The target is a helix-turn-helix domain-containing protein from Streptomyces.

Target sequence: MAIASLSPAGPVDDLVTIDEALAFLDQSGHGVSKTTLNRWIARHHIAVTRRGRKNRVSMSDLLIAQRDEMDRMTAG

Starting nanobody, numbered sequentially along the chain: QVQLQESGGGLVQAGGSLRLSCAASGNTDSLRLMGWYRQAPGKEREFVAAILRAGITNYADSVKGRFTISRDNAKNTVYLQMNSLKPEDTAVYYCASIVNGYWGQGTQVTVSS

A model of the two together, with the target as the first chain:
């Protein structure tokens, strides 16, 4: 199983602000600029949800996008 | 405002285990990205582990497979289960709300050989 725990029922709120996403990726050693993250959001058609004063995106979608972007760079 | 209180530190022999807890209180609705950091004497503070509210986790390479971060959102508590402890794990461990800039006071973990 992946390192994230598997949750059985109900919606799981994996929506994060852009700053939270940037910080989480930076912690993993795969930090990117805000400009790059916004480019990934657009290219991969990641849904943007506004909650309160801040936009939020699915961290799971971002992690998939990051993997696909890294594969593109290594495939040359 | 948010207050973070760590507990569970102590002295343990190499190969042993400890479980750290971080209880959050106050206005906790913004606590989505939580983590543990550690600082050994004379060294810079370093990342240990992070967890999102949804349970997605991230670890420093030096602790993968030995440490497990978890959280109980109903109790506003984050945990760090530390197994197979090594002397190099000796440090003050801090709980943090990473983006919001809230930090606990730290709890000492000492691993003797």
């Amino acid at each position: 199983m992946a390192i994230a725990s598997l949750s059985p029922a109900g919606p799981v709120d994996d929506l994060v602000t852009i700053d939270e996403a940037l910080a989480f990726l930076d912690q993993s050693g795969h930090g990117v600029s805000k400009t790059t993250l916004n480019r990934w959001i657009a290219r991969h058609h990641i849904a943007v949800t506004r909650r309160g004063r801040k936009n939020r995106v699915s961290m799971s979608d971002l992690l998939i996008a990051q993997r696909d972007e890294m594969d593109r760079m290594t495939a040359g | 405002q948010v207050q973070l209180q760590e507990s569970g530190g102590g002295l343990v022999q190499a190969g042993g285990s400890l479980r750290l807890s971080c209880a959050a209180s106050g206005n906790t609705d913004s606590l989505r990205l939580m983590g543990w950091y550690r600082q050994a004497p004379g060294k810079e503070r370093e990342f240990v582990a992070a967890i999102l509210r949804a349970g997605i986790t991230n670890y420093a390479d030096s602790v993968k497979g030995r440490f497990t971060i978890s959280r109980d959102n109903a109790k506003n508590t984050v945990y760090l289960q530390m197994n197979s402890l090594k002397p190099e794990d000796t440090a003050v461990y801090y709980c943090a709300s990473i983006v919001n800039g809230y930090w606990g006071q730290g709890t000492q973990v000492t691993v003797s050989s």

All structures and binding effects described here are predicted by computation, and none has been measured.

## Design 1: positions 52 and 56

Changing leucine 52 to methionine and isoleucine 56 to glycine, both in the nanobody's CDR2, makes predicted affinity fall sharply. Both original side chains rest against target Phe24 and Met59, and Leu52 also reaches target Val16. The variant has no reliable pose. Glycine probably strips cover from this hydrophobic patch, though the two replacements cannot be judged separately.

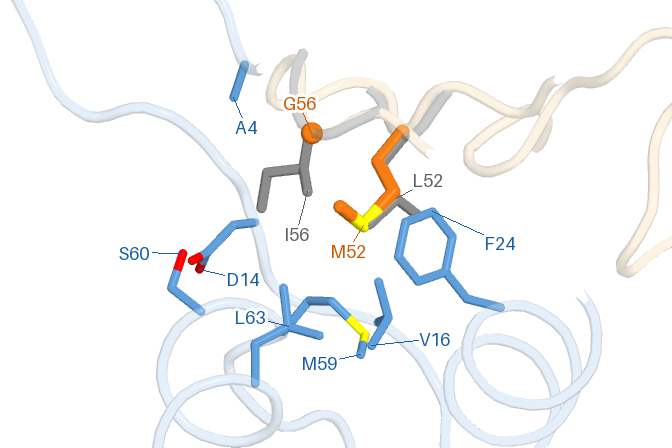
Leucine 52 to methionine and isoleucine 56 to glycine on the parent pose, with old side chains gray, new ones orange and target residues, including Val16, Phe24 and Met59, blue. These views use one predicted model apiece and draw its polar contacts as dashes; the description keeps to bonds found in a majority of the models.

## Design 2: position 52

Leucine 52 to phenylalanine scores far below the parent sequence, which is still the starting nanobody. No dependable pose emerges to show what becomes of leucine's contacts with target Val16, Phe24 and Met59. The ring keeps the hydrophobic character, so its bulk or shape may be the difficulty in this sequence.

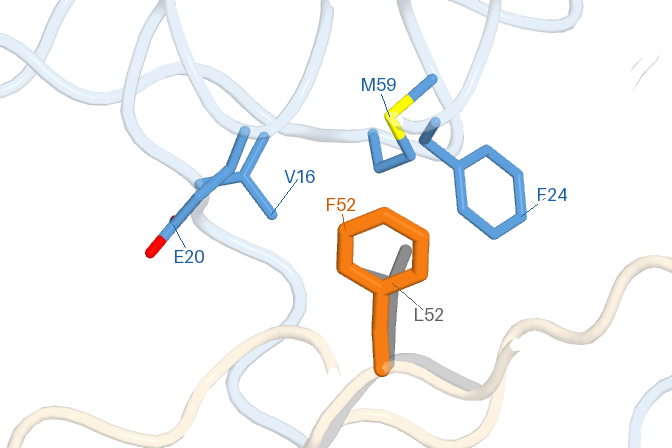
Leucine 52 to phenylalanine, overlaid on the parent pose beside target Val16, Glu20, Phe24 and Met59.

## Design 3: position 33

With leucine 33 to histidine in CDR1, predicted affinity decreases steeply. Leu33 lies against Glu20, Ala23 and Phe24 on a target helix, whereas the variant cannot be placed with confidence. A polar ring is plausibly a poor match for the nonpolar alanine and phenylalanine there.

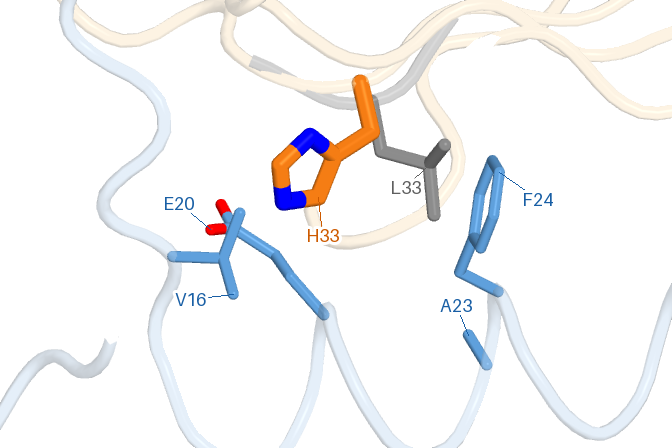
Leucine 33 to histidine, overlaid on the parent pose near target Glu20, Ala23 and Phe24.

## Design 4: positions 33 and 54

Leucine 33 to alanine, together with alanine 54 to glycine, comes out far behind in the prediction. In the parent sequence, Leu33 covers target Glu20, Ala23 and Phe24, and Ala54 touches target Asp14. The new binding geometry is uncertain. Both replacements remove side-chain carbon, so lost packing is a reasonable guess.

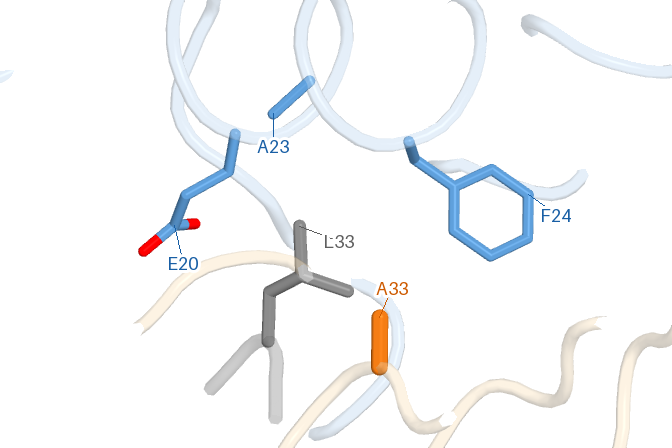
Leucine 33 to alanine, with target Glu20, Ala23 and Phe24.

## Design 5: positions 50 and 99

Changing alanine 50 to serine in CDR2 and valine 99 to proline in CDR3 makes predicted affinity rise sharply. Ala50 only grazes target Phe24, while Ser50 forms a hydrogen bond to target Gln27, already a partner of the binder's Tyr37. Pro99 keeps valine's contacts with target Asp19 and Glu20. Elsewhere, binder Asn58 gains contact with Gln27, and binder Leu52 loses target Val16.

The added hydrogen bond may help, as may a loop stiffened by proline, but neither is tested alone. This design becomes the parent sequence.

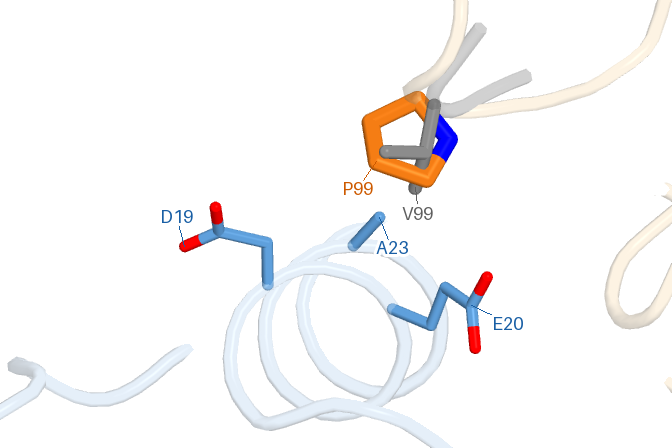
Valine 99 to proline, with target Asp19, Glu20 and Ala23.

## Design 6: position 52

Leucine 52 to serine scores far below the new parent sequence. Leucine's packing against target Phe24 and Met59 disappears, and the nanobody adopts a different pose in which Ser52 merely brushes target Asp13. This suggests that a sizeable hydrophobic group here helps hold CDR2 in place.

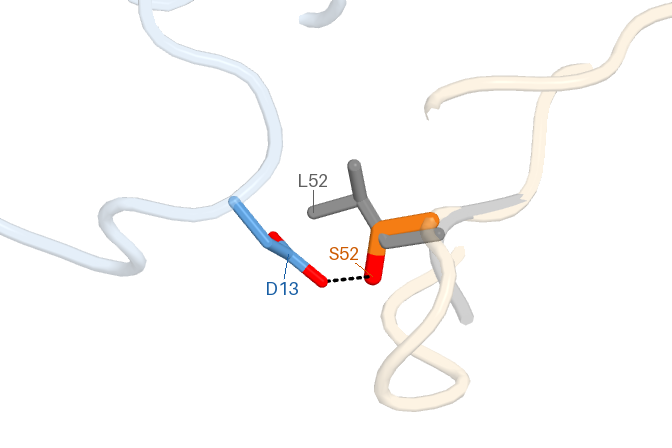
Leucine 52 to serine near target Asp13, with the parent binder overlaid on the new pose.

## Design 7: positions 30 and 52

With serine 30 to aspartate and leucine 52 to phenylalanine, predicted affinity increases. Position 30, in CDR1, makes only glancing contact with target Glu20 before and after. Phe52 keeps target Phe24 and Met59 and adds Val16 and Glu20. Binder Ile56 trades target Leu63 for Met59, while binder Leu33 and Asn58 lose their packing against target Ala23 and Gln27, respectively.

The ring's wider coverage is a tempting explanation, yet the same replacement does badly in design 2. Its value seems to depend on context, whether that is Ser50, Pro99 or the accompanying Asp30. Both replacements are carried forward.

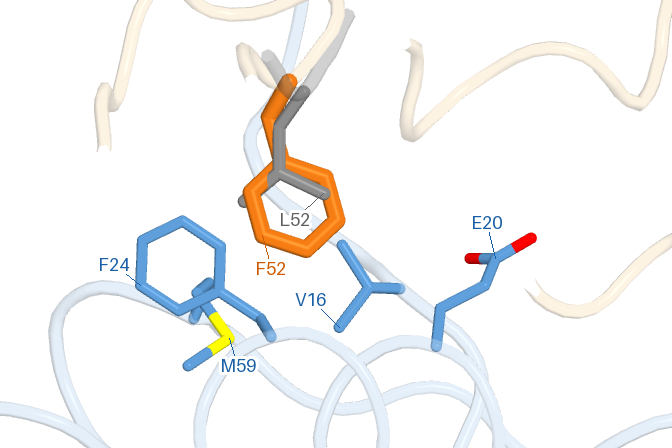
Leucine 52 to phenylalanine, with target Val16, Glu20, Phe24 and Met59.

## Design 8: positions 32 and 58

Arginine 32 to serine plus asparagine 58 to valine brings a large decrease in predicted affinity. Arg32 loses its salt bridge to target Glu20, although binder Ser32 and Leu33 now make backbone hydrogen bonds to that residue. Val58 keeps contact with target Phe24 and Ser28 and adds Gln27, but cannot reproduce asparagine's hydrogen bond to the Phe24 backbone. The new contacts apparently fail to make up for one or both of the lost polar interactions.

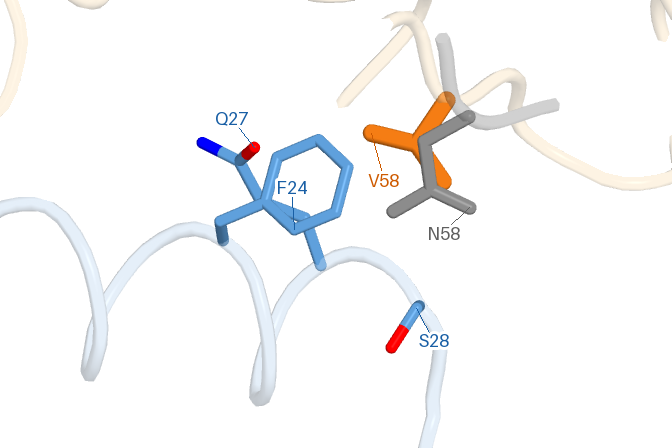
Asparagine 58 to valine, with target Phe24, Gln27 and Ser28.

## Design 9: position 56

On changing isoleucine 56 to serine, predicted affinity falls a long way. Ile56 sits against target Phe24 and Met59, and the variant yields no trustworthy pose. This single replacement supports the inference from design 1 that the patch needs nonpolar bulk at position 56.

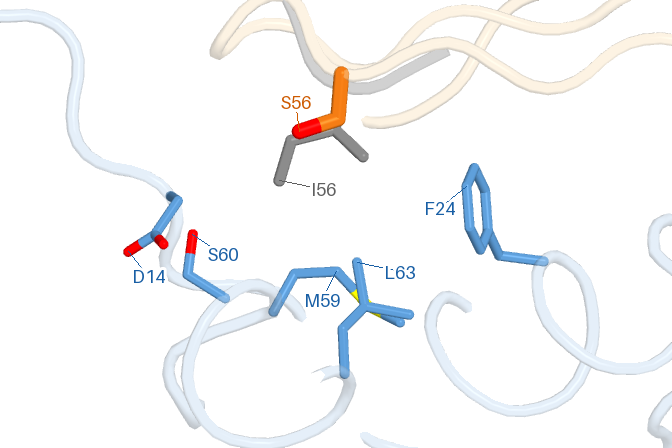
Isoleucine 56 to serine, overlaid on the parent pose near target Phe24, Met59 and Leu63.

## Design 10: position 54

Alanine 54 to serine comes out ahead in the prediction. The residue's contact moves from target Asp14 to Asp13. Its binder neighbour Arg53 shifts its packing from target Val12 to Asp13, and binder Ile56 regains target Leu63. A small polar side chain may suit this acidic edge, but no hydrogen bond from Ser54 is evident, so the benefit could come from the loop settling differently. Ser54 joins the parent sequence.

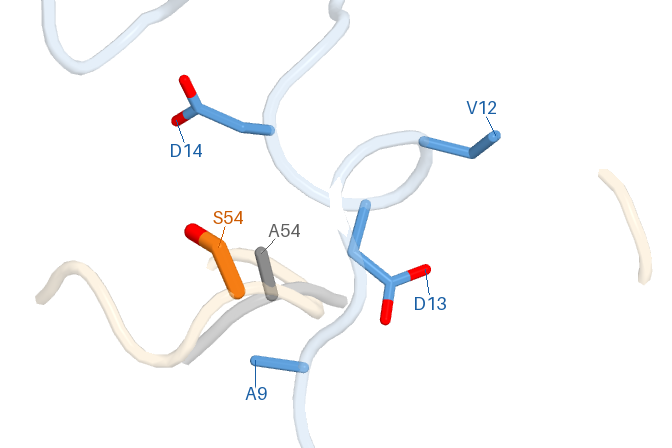
Alanine 54 to serine, with target Ala9, Val12, Asp13 and Asp14.

## Design 11: positions 50 and 53

Combining serine 50 to histidine with arginine 53 to tyrosine scores far below the parent sequence. Ser50 normally hydrogen-bonds to target Gln27, and Arg53 forms a salt bridge with target Asp13. The variant's pose is unresolved. Tyrosine gives up the positive charge and histidine may crowd Gln27, so either could be responsible.

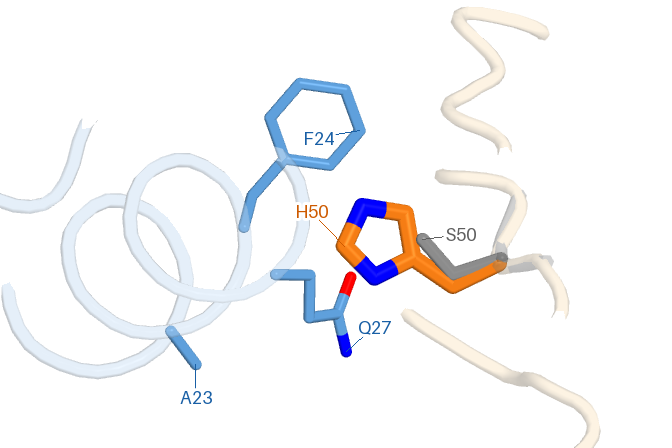
Serine 50 to histidine, overlaid on the parent pose near target Ala23, Phe24 and Gln27.

## Design 12: positions 30 and 58

With aspartate 30 to valine and asparagine 58 to methionine, predicted affinity decreases greatly. Position 30 goes from skimming target Glu20 to having no consistent contact. Met58 lies against target Phe24, Gln27 and Ser28 but lacks the hydrogen bond to the Phe24 backbone. That loss, shared with design 8, looks the likelier cause, although Val30 may contribute.

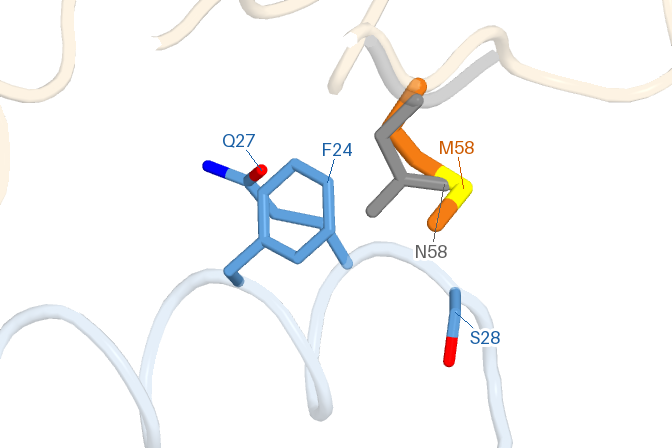
Asparagine 58 to methionine, with target Phe24, Gln27 and Ser28.

## Design 13: positions 50 and 53

Serine 50 to isoleucine, paired with arginine 53 to glutamate, comes out far behind in the prediction. There is no convincing pose to inspect. Chemically, isoleucine cannot supply serine's hydrogen bond to target Gln27, and glutamate would put a negative charge where arginine pairs with target Asp13. Both effects could count against this design.

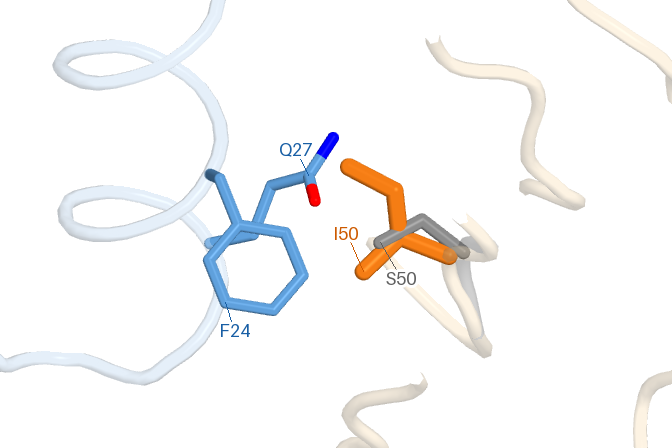
Serine 50 to isoleucine, overlaid on the parent pose beside target Phe24 and Gln27.

## Design 14: position 33

Changing leucine 33 to phenylalanine makes predicted affinity fall steeply. Leu33 nestles against target Ala23 and Phe24 in the parent sequence, while the variant has no well-defined placement. Taken with the histidine and alanine variants, this suggests that the site needs leucine's size and shape as well as its hydrophobicity.

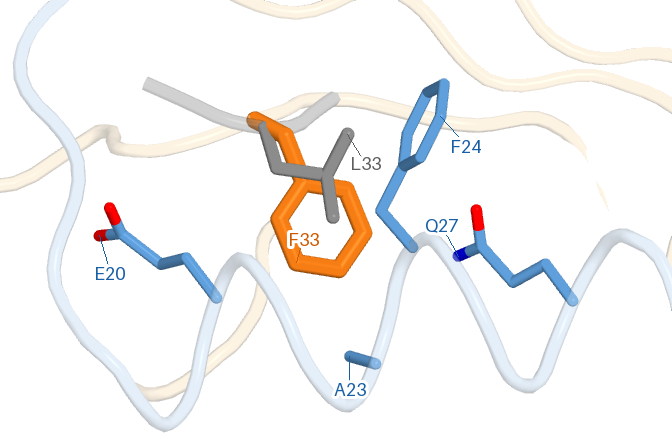
Leucine 33 to phenylalanine, overlaid on the parent pose near target Glu20, Ala23, Phe24 and Gln27.

## Design 15: position 50

Serine 50 to leucine scores far below the parent sequence. The hydroxyl that bonds to target Gln27 is gone, and the complex cannot be modelled reliably. Since binder Arg53 is untouched, a bulky residue at position 50 is enough to cause a large loss, perhaps through crowding as well as the missing bond.

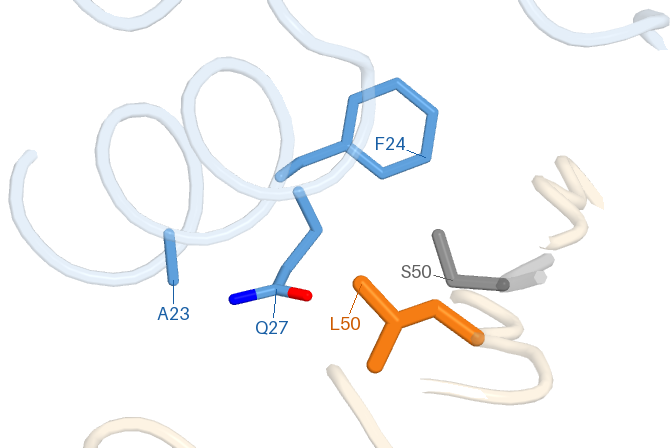
Serine 50 to leucine, with target Ala23, Phe24 and Gln27.

## Design 16: position 58

With asparagine 58 to leucine, predicted affinity decreases. Leu58 touches target Phe24, Gln27 and Ser28 without asparagine's hydrogen bond to the Phe24 backbone. The pose shifts, and binder Arg53 and Ser54 both lose their packing against target Asp13. Leucine is close to asparagine in size, which points to the amide as the useful feature.

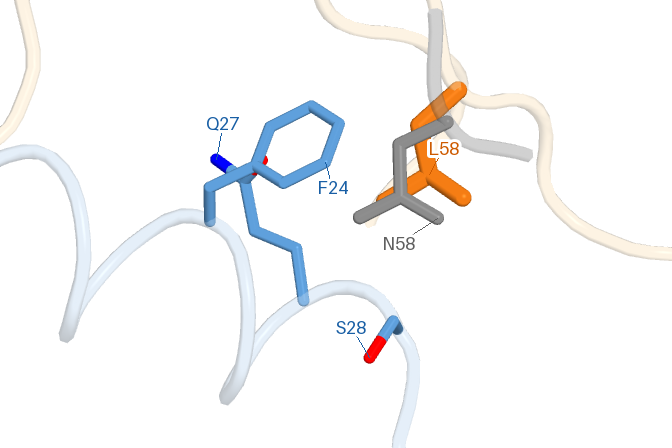
Asparagine 58 to leucine, with target Phe24, Gln27 and Ser28.

## What the predictions favor

The best overall is design 10, which has a confidently modelled interface and a predicted affinity far above the starting nanobody's. It carries serine 30 to aspartate, alanine 50 to serine, leucine 52 to phenylalanine, alanine 54 to serine and valine 99 to proline.

Final sequence: QVQLQESGGGLVQAGGSLRLSCAASGNTDDLRLMGWYRQAPGKEREFVASIFRSGITNYADSVKGRFTISRDNAKNTVYLQMNSLKPEDTAVYYCASIPNGYWGQGTQVTVSS

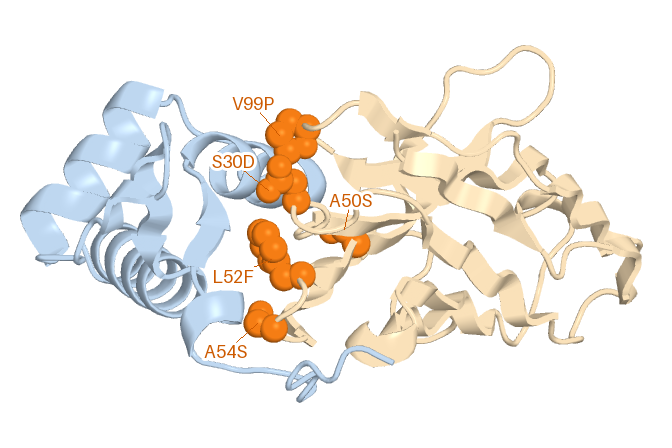
The final complex, with the target pale blue, the binder pale orange and side chains that differ from the start as orange spheres.

The predictions favor a closely fitted hydrophobic centre around target Phe24 and Met59, supplied by binder Leu33, Phe52 and Ile56. Leucine is preferred among the residues tried at 33, and 56 appears to need nonpolar bulk. Position 52 also calls for a large hydrophobic side chain, with phenylalanine favored only in the sequences that also carry Asp30, Ser50 and Pro99.

Around that centre, they favor specific polar partners. The binder's small Ser50 joins framework Tyr37 in hydrogen-bonding to target Gln27, with framework Phe47 packed alongside, and binder Asn58 bonds to the backbone of target Phe24. At the acidic margins, binder Arg32 and Arg53 pair with target Glu20 and Asp13, respectively, although neither arginine is tested alone. Binder Ser54 suits the spot beside Asp13, and Pro99 rests against target Asp19 and Glu20.

The predictions argue against small or polar residues at 33, 52 and 56, aromatic rings at 33, and bulky side chains at 50. Less directly, they discourage removing the two arginines. They also disfavor exchanging the amide at 58 for a hydrophobic group, even one that touches more of the target.